Replacements in a nanobody against a bacterial nucleotidyltransferase domain

The target is a polymerase beta nucleotidyltransferase domain-containing protein from Bacteria, and the binder is a nanobody, a single antibody domain. No one has measured binding here; every structure and every outcome below is computed by a prediction model.

Target: MTLLQRLDRERVERREALRLEVRQQLRDVLRRLNPASEVVIFGSVAEPFHFTETSDIDLALAAEPAGLSIYQLTGLLAEEMGRPVDVILLSECRFRDRILEEGELWTLPR
Starting nanobody: DVQLQESGGGLVQAGGSLRLSCAASGSINDFDIMGWWRQAPGKEREFVARIIVPGKPPLADSVKGRFTISIDSAENTLALQMNRLKPEDTAVYYCFAAYGYEYWGQGTQVTVSS

The predicted pose of the binder on its target:
């Protein structure tokens, strides 16, 4: 293995570790805020080896968040996560079927 | 406004079976997600099963192989078939649906005796 191959492998592994860490942090924040019973994670945060240091977090909800607006939820998540978060409502999204089919569903305790 | 009403709960011996049904006041095919959640005394409400409408039903790991979720479009109902019931399955079972808002039924008690 060349030095360049070793450095590239380490970069890929570090980025995958970042994705897993971000997912754990996101789950902890969502559990505390508890905005919905189910949240769909999609985009690079849900795709192994596709998340980078500059990636946004993509979430979808099947229902309006409890106790706050989508804009308030988006802002709180971005502050807590230290990166941009995009929150969409599935009932208003023309790609909802694709997101539900391909996205990753997380449940939050009620 | 959507109303959900569960039925089919009751007392059953361990190893027995029950079938829960959820009747909806609106068209069941209008939802993005429907499902079942349960709450045992002193515990948080937990996920049991969901169906993405229309789609394949994901199930919680603890009930895979024992429970089956389905939609009966003709009767406009969501069903949960529960086989090989255990005392740990004792809970109030809630029907759940989501489209724009979350909708919950009032719950039906399932009690599994040892």
């Amino acid at each position: 293995m060349t030095l360049l191959q070793r450095l590239d492998r380490e970069r890929v592994e570090r980025r995958e570790a970042l994705r897993l860490e971000v997912r754990q942090q996101l789950r902890d924040v969502l559990r505390r805020l508890n905005p919905a019973s189910e949240v769909v994670i999609f985009g690079s945060v849900a795709e192994p080896f596709h998340f980078t240091e500059t990636s946004d977090i993509d979430l979808a909800l099947a229902a309006e968040p409890a106790g706050l607006s989508i804009y308030q939820l988006t802002g709180l998540l971005a502050e807590e996560m230290g990166r941009p978060v995009d929150v969409i409502l599935l009932s208003e999204c023309r790609f909802r079927d694709r997101i539900l089919e391909e996205g990753e569903l997380w449940t939050l305790p009620r | 406004d959507v109303q959900l009403q569960e039925s089919g709960g009751g007392l059953v011996q361990a190893g027995g079976s029950l079938r829960l049904s959820c009747a909806a006041s609106g068209s069941i095919n209008d939802f993005d997600i429907m499902g079942w959640w349960r709450q045992a005394p002193g515990k948080e409400r937990e996920f049991v099963a969901r169906i993405i409408v229309p789609g394949k039903p994901p199930l919680a790991d603890s009930v895979k192989g024992r429970f089956t979720i389905s939609i009966d479009s003709a009767e406009n109902t969501l069903a949960l078939q529960m086989n090989r019931l255990k005392p740990e399955d004792t809970a109030v079972y809630y029907c759940f649906a989501a489209y724009g808002y979350e909708y919950w039924g009032q719950g039906t008690q399932v009690t599994v005796s040892s």

Residues are numbered sequentially along each chain as shown. The target site combines helix residues Arg96, Leu100 and Glu101, strand residues Glu38, Leu105 and Thr107, and loop residues Ala36, Ser37, Ala62, Ala63, Glu64, Leu90, Ser91, Leu108, Pro109 and Arg110. It is a mix of greasy patches and charges. A nanobody usually meets its target through three variable loops, called CDR1, CDR2 and CDR3. Each variant is compared with the parent, the best design so far. The model finds no trustworthy placement for the starting parent, so its contacts are unknown.

1. Q: Is binding predicted to be better after tryptophan in place of Ala98, in CDR3, or not? A: Not. It's worse, so the parent stays. Tryptophan is far bulkier than alanine, but neither version has a dependable pose, so the contacts cannot say whether size is the problem.

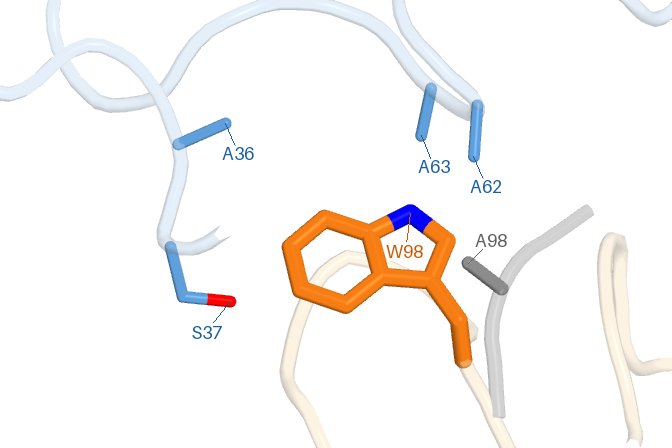
Close-up of tryptophan in place of Ala98, with the old side chain gray, the new one orange and target residues Ala36, Ser37, Ala62 and Ala63 blue. Each close-up shows one of several predicted models, with close polar atoms joined by dashes; some don't hold up in repeat predictions, and the text doesn't count them.

2. Q: Tell me if leucine in place of Gly100, in CDR3, compromises predicted binding. A: Yes, binding is expected to be compromised, and the parent is kept. Glycine has no side chain and leucine adds a greasy one. With both placements uncertain, the reason stays open.

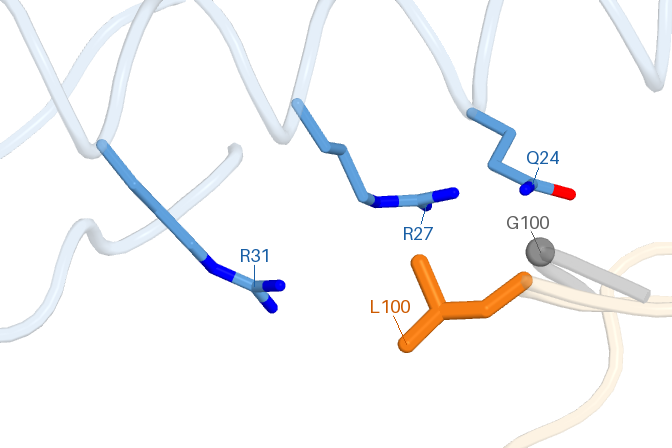
Close-up of leucine in place of Gly100, the old binder laid onto the new pose, with target residues Gln24, Arg27 and Arg31.

3. Q: How does the variant with methionine in place of Arg50 (CDR2), valine in place of Tyr99 and tyrosine in place of Glu102 (both CDR3) stack up against the parent on predicted binding? A: Behind it; the parent is unchanged. Two charges and one aromatic ring disappear, while a new ring arrives at 102. The three replacements came together and no contact is reliable, so none can be singled out.

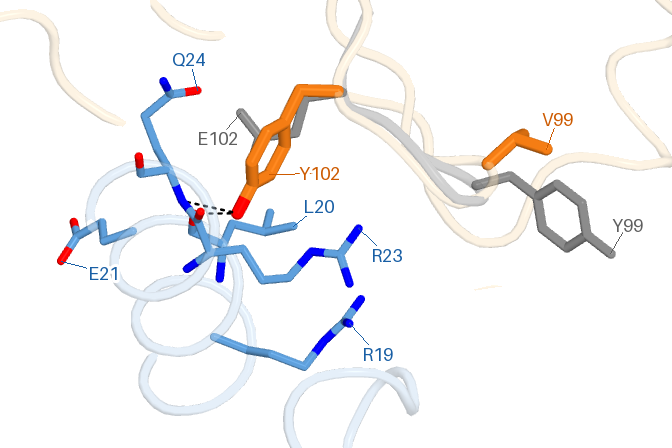
Close-up of tyrosine in place of Glu102 and valine in place of Tyr99, the old binder laid onto the new pose, with target residues Arg19, Leu20, Glu21, Arg23 and Gln24.

4. Q: Is binding predicted to be better after aspartate in place of Glu102, in CDR3, or not? A: Not. It's worse, and the parent stands. Aspartate keeps the negative charge on a side chain one carbon shorter, so reach may matter here. That is only an inference, since neither pose is firm.

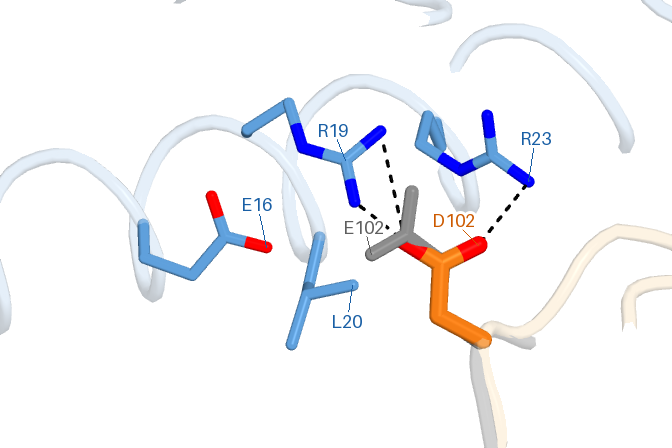
Close-up of aspartate in place of Glu102, the old binder laid onto the new pose, with target residues Glu16, Arg19, Leu20 and Arg23.

5. Q: Tell me if tryptophan in place of Ile33, in CDR1, compromises predicted binding. A: Yes, the model expects weaker binding, and Ile33 stays in the parent. Both side chains are largely greasy, but tryptophan is much larger. It may be too big for its surroundings, though no confident contact shows this.

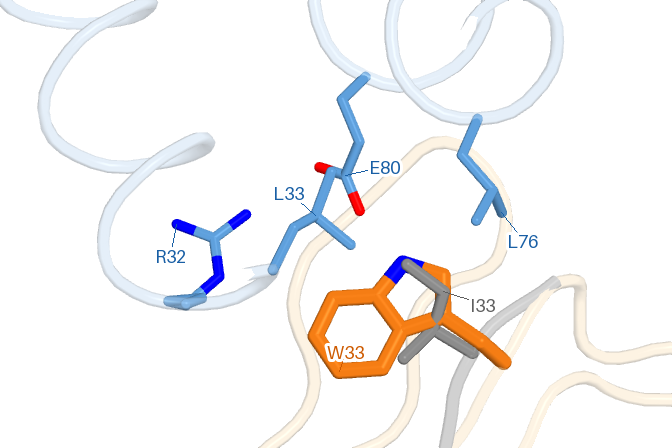
Close-up of tryptophan in place of Ile33, the old binder laid onto the new pose, with target residues Arg32, Leu33, Leu76 and Glu80.

6. Q: How does the variant with asparagine in place of Arg50, methionine in place of Ile52 (both CDR2) and arginine in place of Gly100 (CDR3) stack up against the parent on predicted binding? A: Behind it, so nothing carries forward. One positive charge leaves position 50 and another appears at 100. The combination hides which replacement matters, and the uncertain poses offer no help.

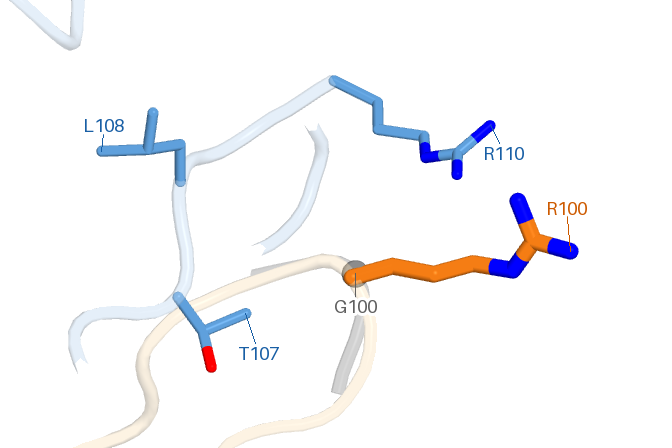
Close-up of arginine in place of Gly100, the old binder laid onto the new pose, with target residues Thr107, Leu108 and Arg110.

7. Q: Is binding predicted to be better after histidine in place of Tyr99, in CDR3, or not? A: Better, yes, and by a large margin; this variant becomes the parent. The model now gives a confident contact: His99 rests against the target's Ser91. Histidine is a smaller, more polar ring than tyrosine, which may suit a small polar neighbor. Tyr99's own contacts were never resolved, so a direct comparison is impossible.

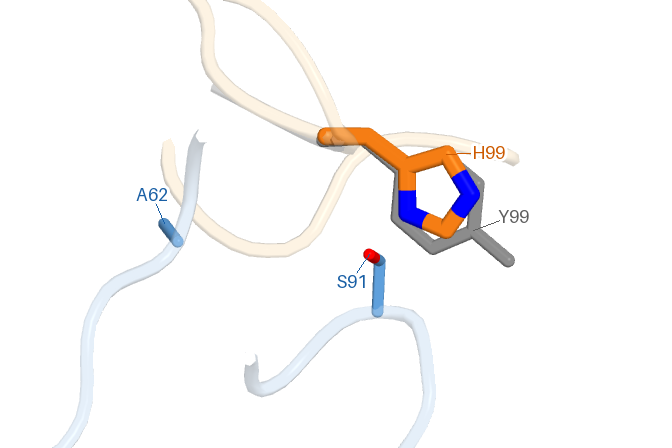
Close-up of histidine in place of Tyr99, with target residues Ala62 and Ser91.

8. Q: Tell me if alanine in place of Tyr101, in CDR3, compromises predicted binding. A: No, binding is expected to be intact, about level with the parent, which keeps Tyr101. Tyrosine makes only slight contact with the target's Ala62 and Ala63, and alanine does the same. The large ring therefore seems to add little here.

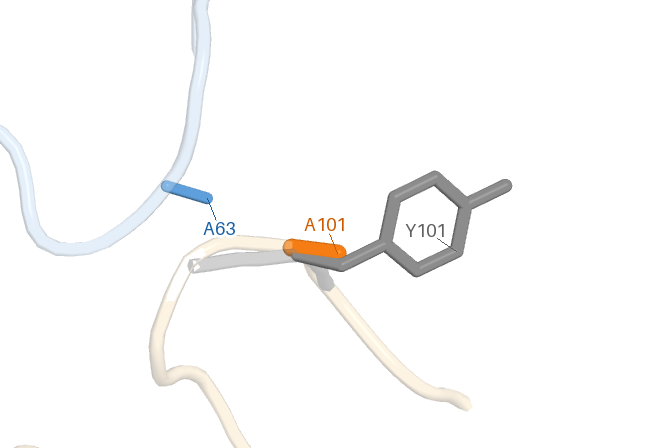
Close-up of alanine in place of Tyr101, with target residue Ala63.

9. Q: How does the variant with methionine in place of Phe31 (CDR1), proline in place of Gly100 and asparagine in place of Glu102 (both CDR3) stack up against the parent on predicted binding? A: Far behind it; the parent holds. In the parent, Phe31 lightly touches Arg96, and Gly100 forms backbone-to-backbone hydrogen bonds with Ala62 and Glu64. Glu102 lies against Ser37, and its side chain hydrogen-bonds to that residue's side chain and backbone. In the variant no contact at these positions is dependable. The loss cannot be pinned on one replacement.

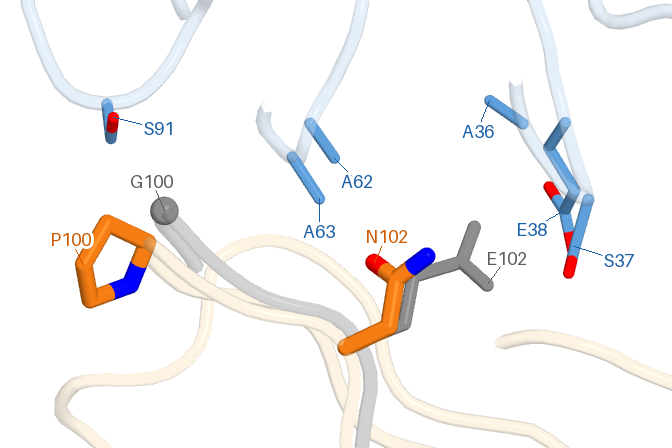
Close-up of asparagine in place of Glu102 and proline in place of Gly100, the variant laid onto the earlier design's pose, with target residues Ala36, Ser37, Glu38, Ala62, Ala63 and Ser91.

10. Q: Is binding predicted to be better after valine in place of Ile52 (CDR2), proline in place of Gly100 and glycine in place of Tyr101 (both CDR3), or not? A: Not. It's much worse, and the parent remains. There, Ile52 nestles against Leu100 and Leu105, Gly100 holds its backbone bonds to Ala62 and Glu64, and Tyr101 grazes Ala62 and Ala63. The variant keeps no confident version of these contacts, and the three effects cannot be separated.

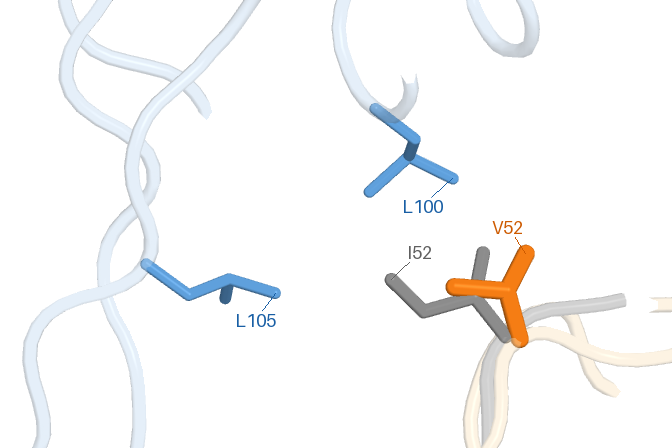
Close-up of valine in place of Ile52, the variant laid onto the earlier design's pose, with target residues Leu100 and Leu105.

11. Q: Tell me if threonine in place of Ile33, in CDR1, compromises predicted binding. A: Yes, severely, so Ile33 is retained. In the parent it sits against the target's Ala62, greasy surface on greasy surface. Threonine is smaller and more polar, a likely poorer match, and the variant has no trustworthy pose.

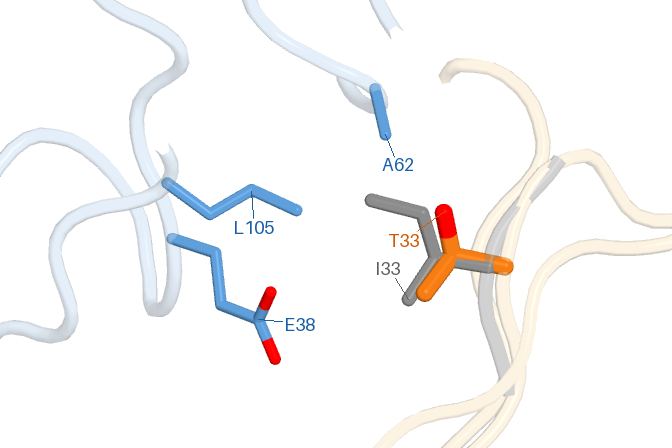
Close-up of threonine in place of Ile33, the variant laid onto the earlier design's pose, with target residues Glu38, Ala62 and Leu105.

12. Q: How does the variant with tyrosine in place of Phe31, in CDR1, stack up against the parent on predicted binding? A: Roughly level, so the parent keeps Phe31. Both rings only brush the target's Arg96. Tyrosine's extra hydroxyl gains no listed contact, which fits the flat result.

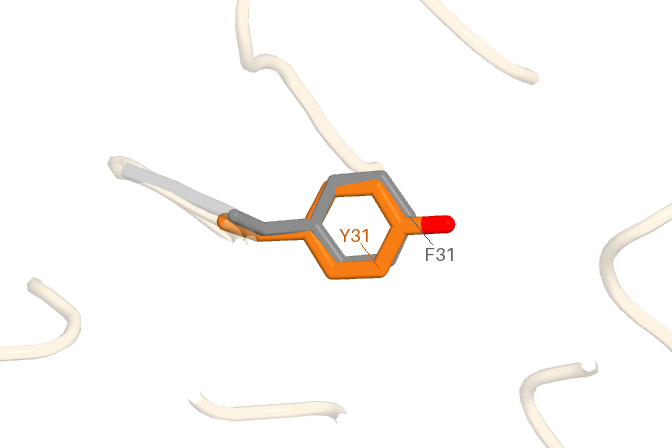
Close-up of tyrosine in place of Phe31, with no target residue close enough to be drawn.

13. Q: Is binding predicted to be better after arginine in place of Val53 (CDR2), tryptophan in place of Gly100 and arginine in place of Tyr101 (both CDR3), or not? A: Not. It's far worse, and the parent stays. It loses a confident view of Val53's backbone hydrogen bond to Arg96, Gly100's backbone bonds to Ala62 and Glu64, and Tyr101's light touch on Ala62 and Ala63. Arginine at 53 could also repel Arg96, but the trial does not isolate that.

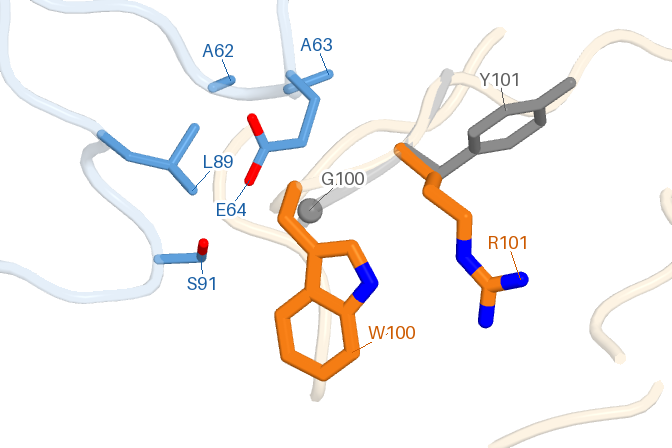
Close-up of tryptophan in place of Gly100 and arginine in place of Tyr101, the variant laid onto the earlier design's pose, with target residues Ala62, Ala63, Glu64, Leu89 and Ser91.

14. Q: Tell me if asparagine in place of Pro54, in CDR2, compromises predicted binding. A: It doesn't; it is predicted to strengthen it, and Asn54 enters the parent. Proline lightly touches Arg96 and Asp97, while asparagine touches those two and Glu101. A polar side chain probably suits this charged neighborhood better than proline.

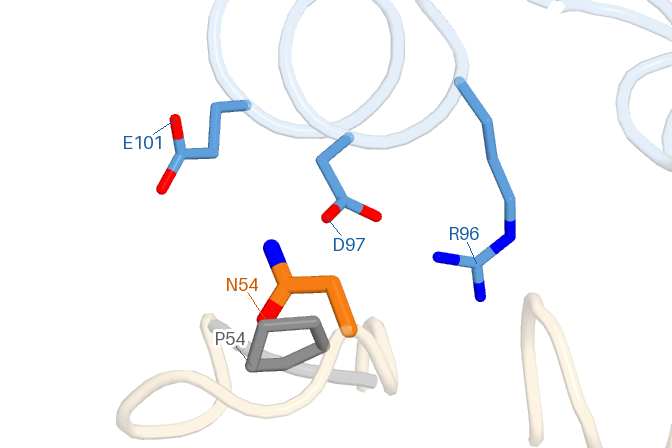
Close-up of asparagine in place of Pro54, with target residues Arg96, Asp97 and Glu101.

15. Q: How does the variant with serine in place of Val53, glycine in place of Pro58 (both CDR2) and alanine in place of Tyr101 (CDR3) stack up against the parent on predicted binding? A: Ahead of it, and all three replacements carry forward. Val53's backbone bond to Arg96 gives way to Ser53's light contact with Arg96, Asp97 and Leu100. Position 58 has no steady target contact either way, and Ala101 still grazes Ala62 and Ala63. Elsewhere, Ile33 gains packing against Glu38. Alanine at 101 was neutral alone in an earlier parent, but the source of this gain remains unclear.

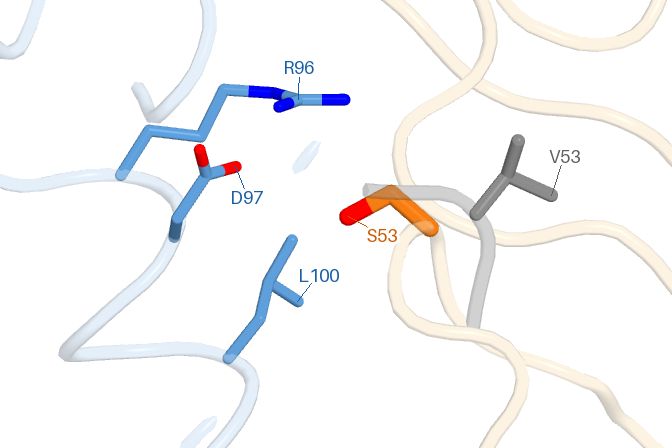
Close-up of serine in place of Val53, with target residues Arg96, Asp97 and Leu100.

16. Q: Is binding predicted to be better after leucine in place of Ile52, in CDR2, or not? A: Not better; roughly unchanged, so Ile52 stays. Leucine is equally greasy and still lies against Leu100 and Leu105, which probably explains the tie. Ser53 gains a hydrogen bond to Arg96 and Asn54 one to Glu101, yet the overall prediction does not rise.

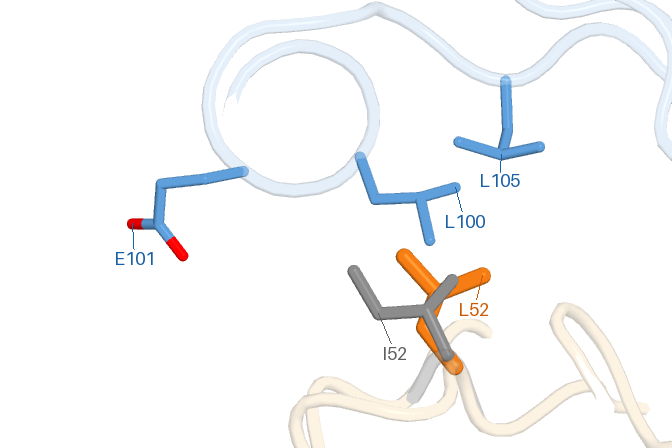
Close-up of leucine in place of Ile52, with target residues Leu100, Glu101 and Leu105.

17. Q: Tell me if isoleucine in place of Asp32, valine in place of Met34 (both CDR1) and lysine in place of Pro57 (CDR2) compromise predicted binding. A: They don't; together they are predicted to strengthen it, and the variant becomes the parent. Asp32 packs against Arg96 and forms a salt bridge with it. Ile32 gives up that charge pairing but covers Ala62, Leu90, Ser91, Arg96 and Leu100. This wider greasy contact may outweigh the lost bridge. Positions 34 and 57 show no steady target contact before or after. Lys56 gains a hydrogen bond to Glu101's backbone, while Ala98 loses its packing on Ala62. The credit remains shared.

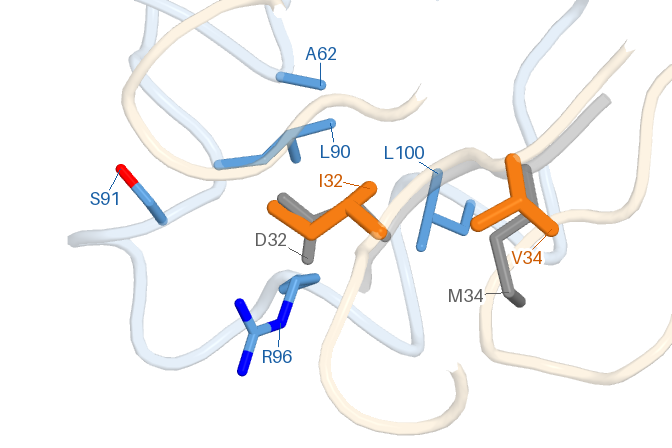
Close-up of isoleucine in place of Asp32 and valine in place of Met34, with target residues Ala62, Leu90, Ser91, Arg96 and Leu100.

18. Q: How does the variant with isoleucine in place of Arg50, in CDR2, stack up against the parent on predicted binding? A: Behind it, so Arg50 stays. Arginine packs against Glu38 and Leu105 and forms a salt bridge with Glu38; isoleucine keeps only the Leu105 contact. Phe96 now packs on Glu38, but Glu102 lies close to that like charge. Losing the positive partner for Glu38 is the likely cost.

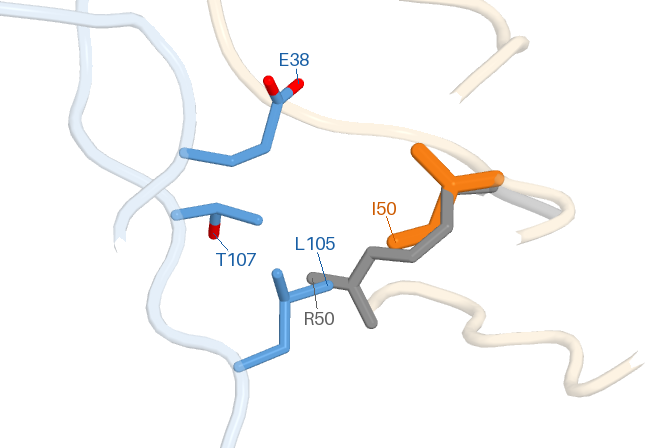
Close-up of isoleucine in place of Arg50, with target residues Glu38, Leu105 and Thr107.

The best design overall is the parent that emerged from question 17, predicted to be far better than the start. It carries Ile32, Val34, Ser53, Asn54, Lys57, Gly58, His99 and Ala101.

Final nanobody: DVQLQESGGGLVQAGGSLRLSCAASGSINDFIIVGWWRQAPGKEREFVARIISNGKKGLADSVKGRFTISIDSAENTLALQMNRLKPEDTAVYYCFAAHGAEYWGQGTQVTVSS

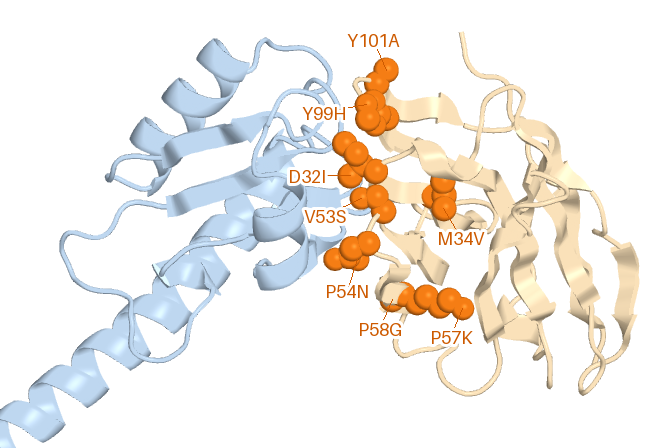
The whole final complex, with the target pale blue, the binder pale orange and the side chains that differ from the start shown as orange spheres.

What does this target want from a binder? The predictions favor greasy, mid-sized side chains at 32, 33 and 52, facing Ala62, Leu100 and Leu105. At 33, both bulky tryptophan and polar threonine do worse. At 52, leucine matches isoleucine. The case for isoleucine at 32 is less certain because it arrived with two other replacements.

Charge matters at the edges. Arg50 should stay positive to pair with Glu38, and the final model also pairs Lys56 with Glu101. Glu102 should keep its length and charge, since it bonds to Ser37 and even aspartate is predicted to be worse. Histidine at 99, beside Ser91, brings the clearest single gain.

Gly100 is best left alone: leucine alone is predicted to be worse, and every combination that changes this glycine also falls behind. Its backbone bonds to Ala62 and Glu64 are a plausible reason. Position 101 tolerates alanine, and position 31 accepts either phenylalanine or tyrosine. Asparagine is favored at 54; serine at 53 came within a winning combination, so its own value is unproven.

The framework contributes too, with Trp37, Glu44, Arg45 and Phe47 meeting the target's 107 to 110 stretch and Trp37 also reaching Ser37. None of these four was varied, so keeping them is the cautious choice.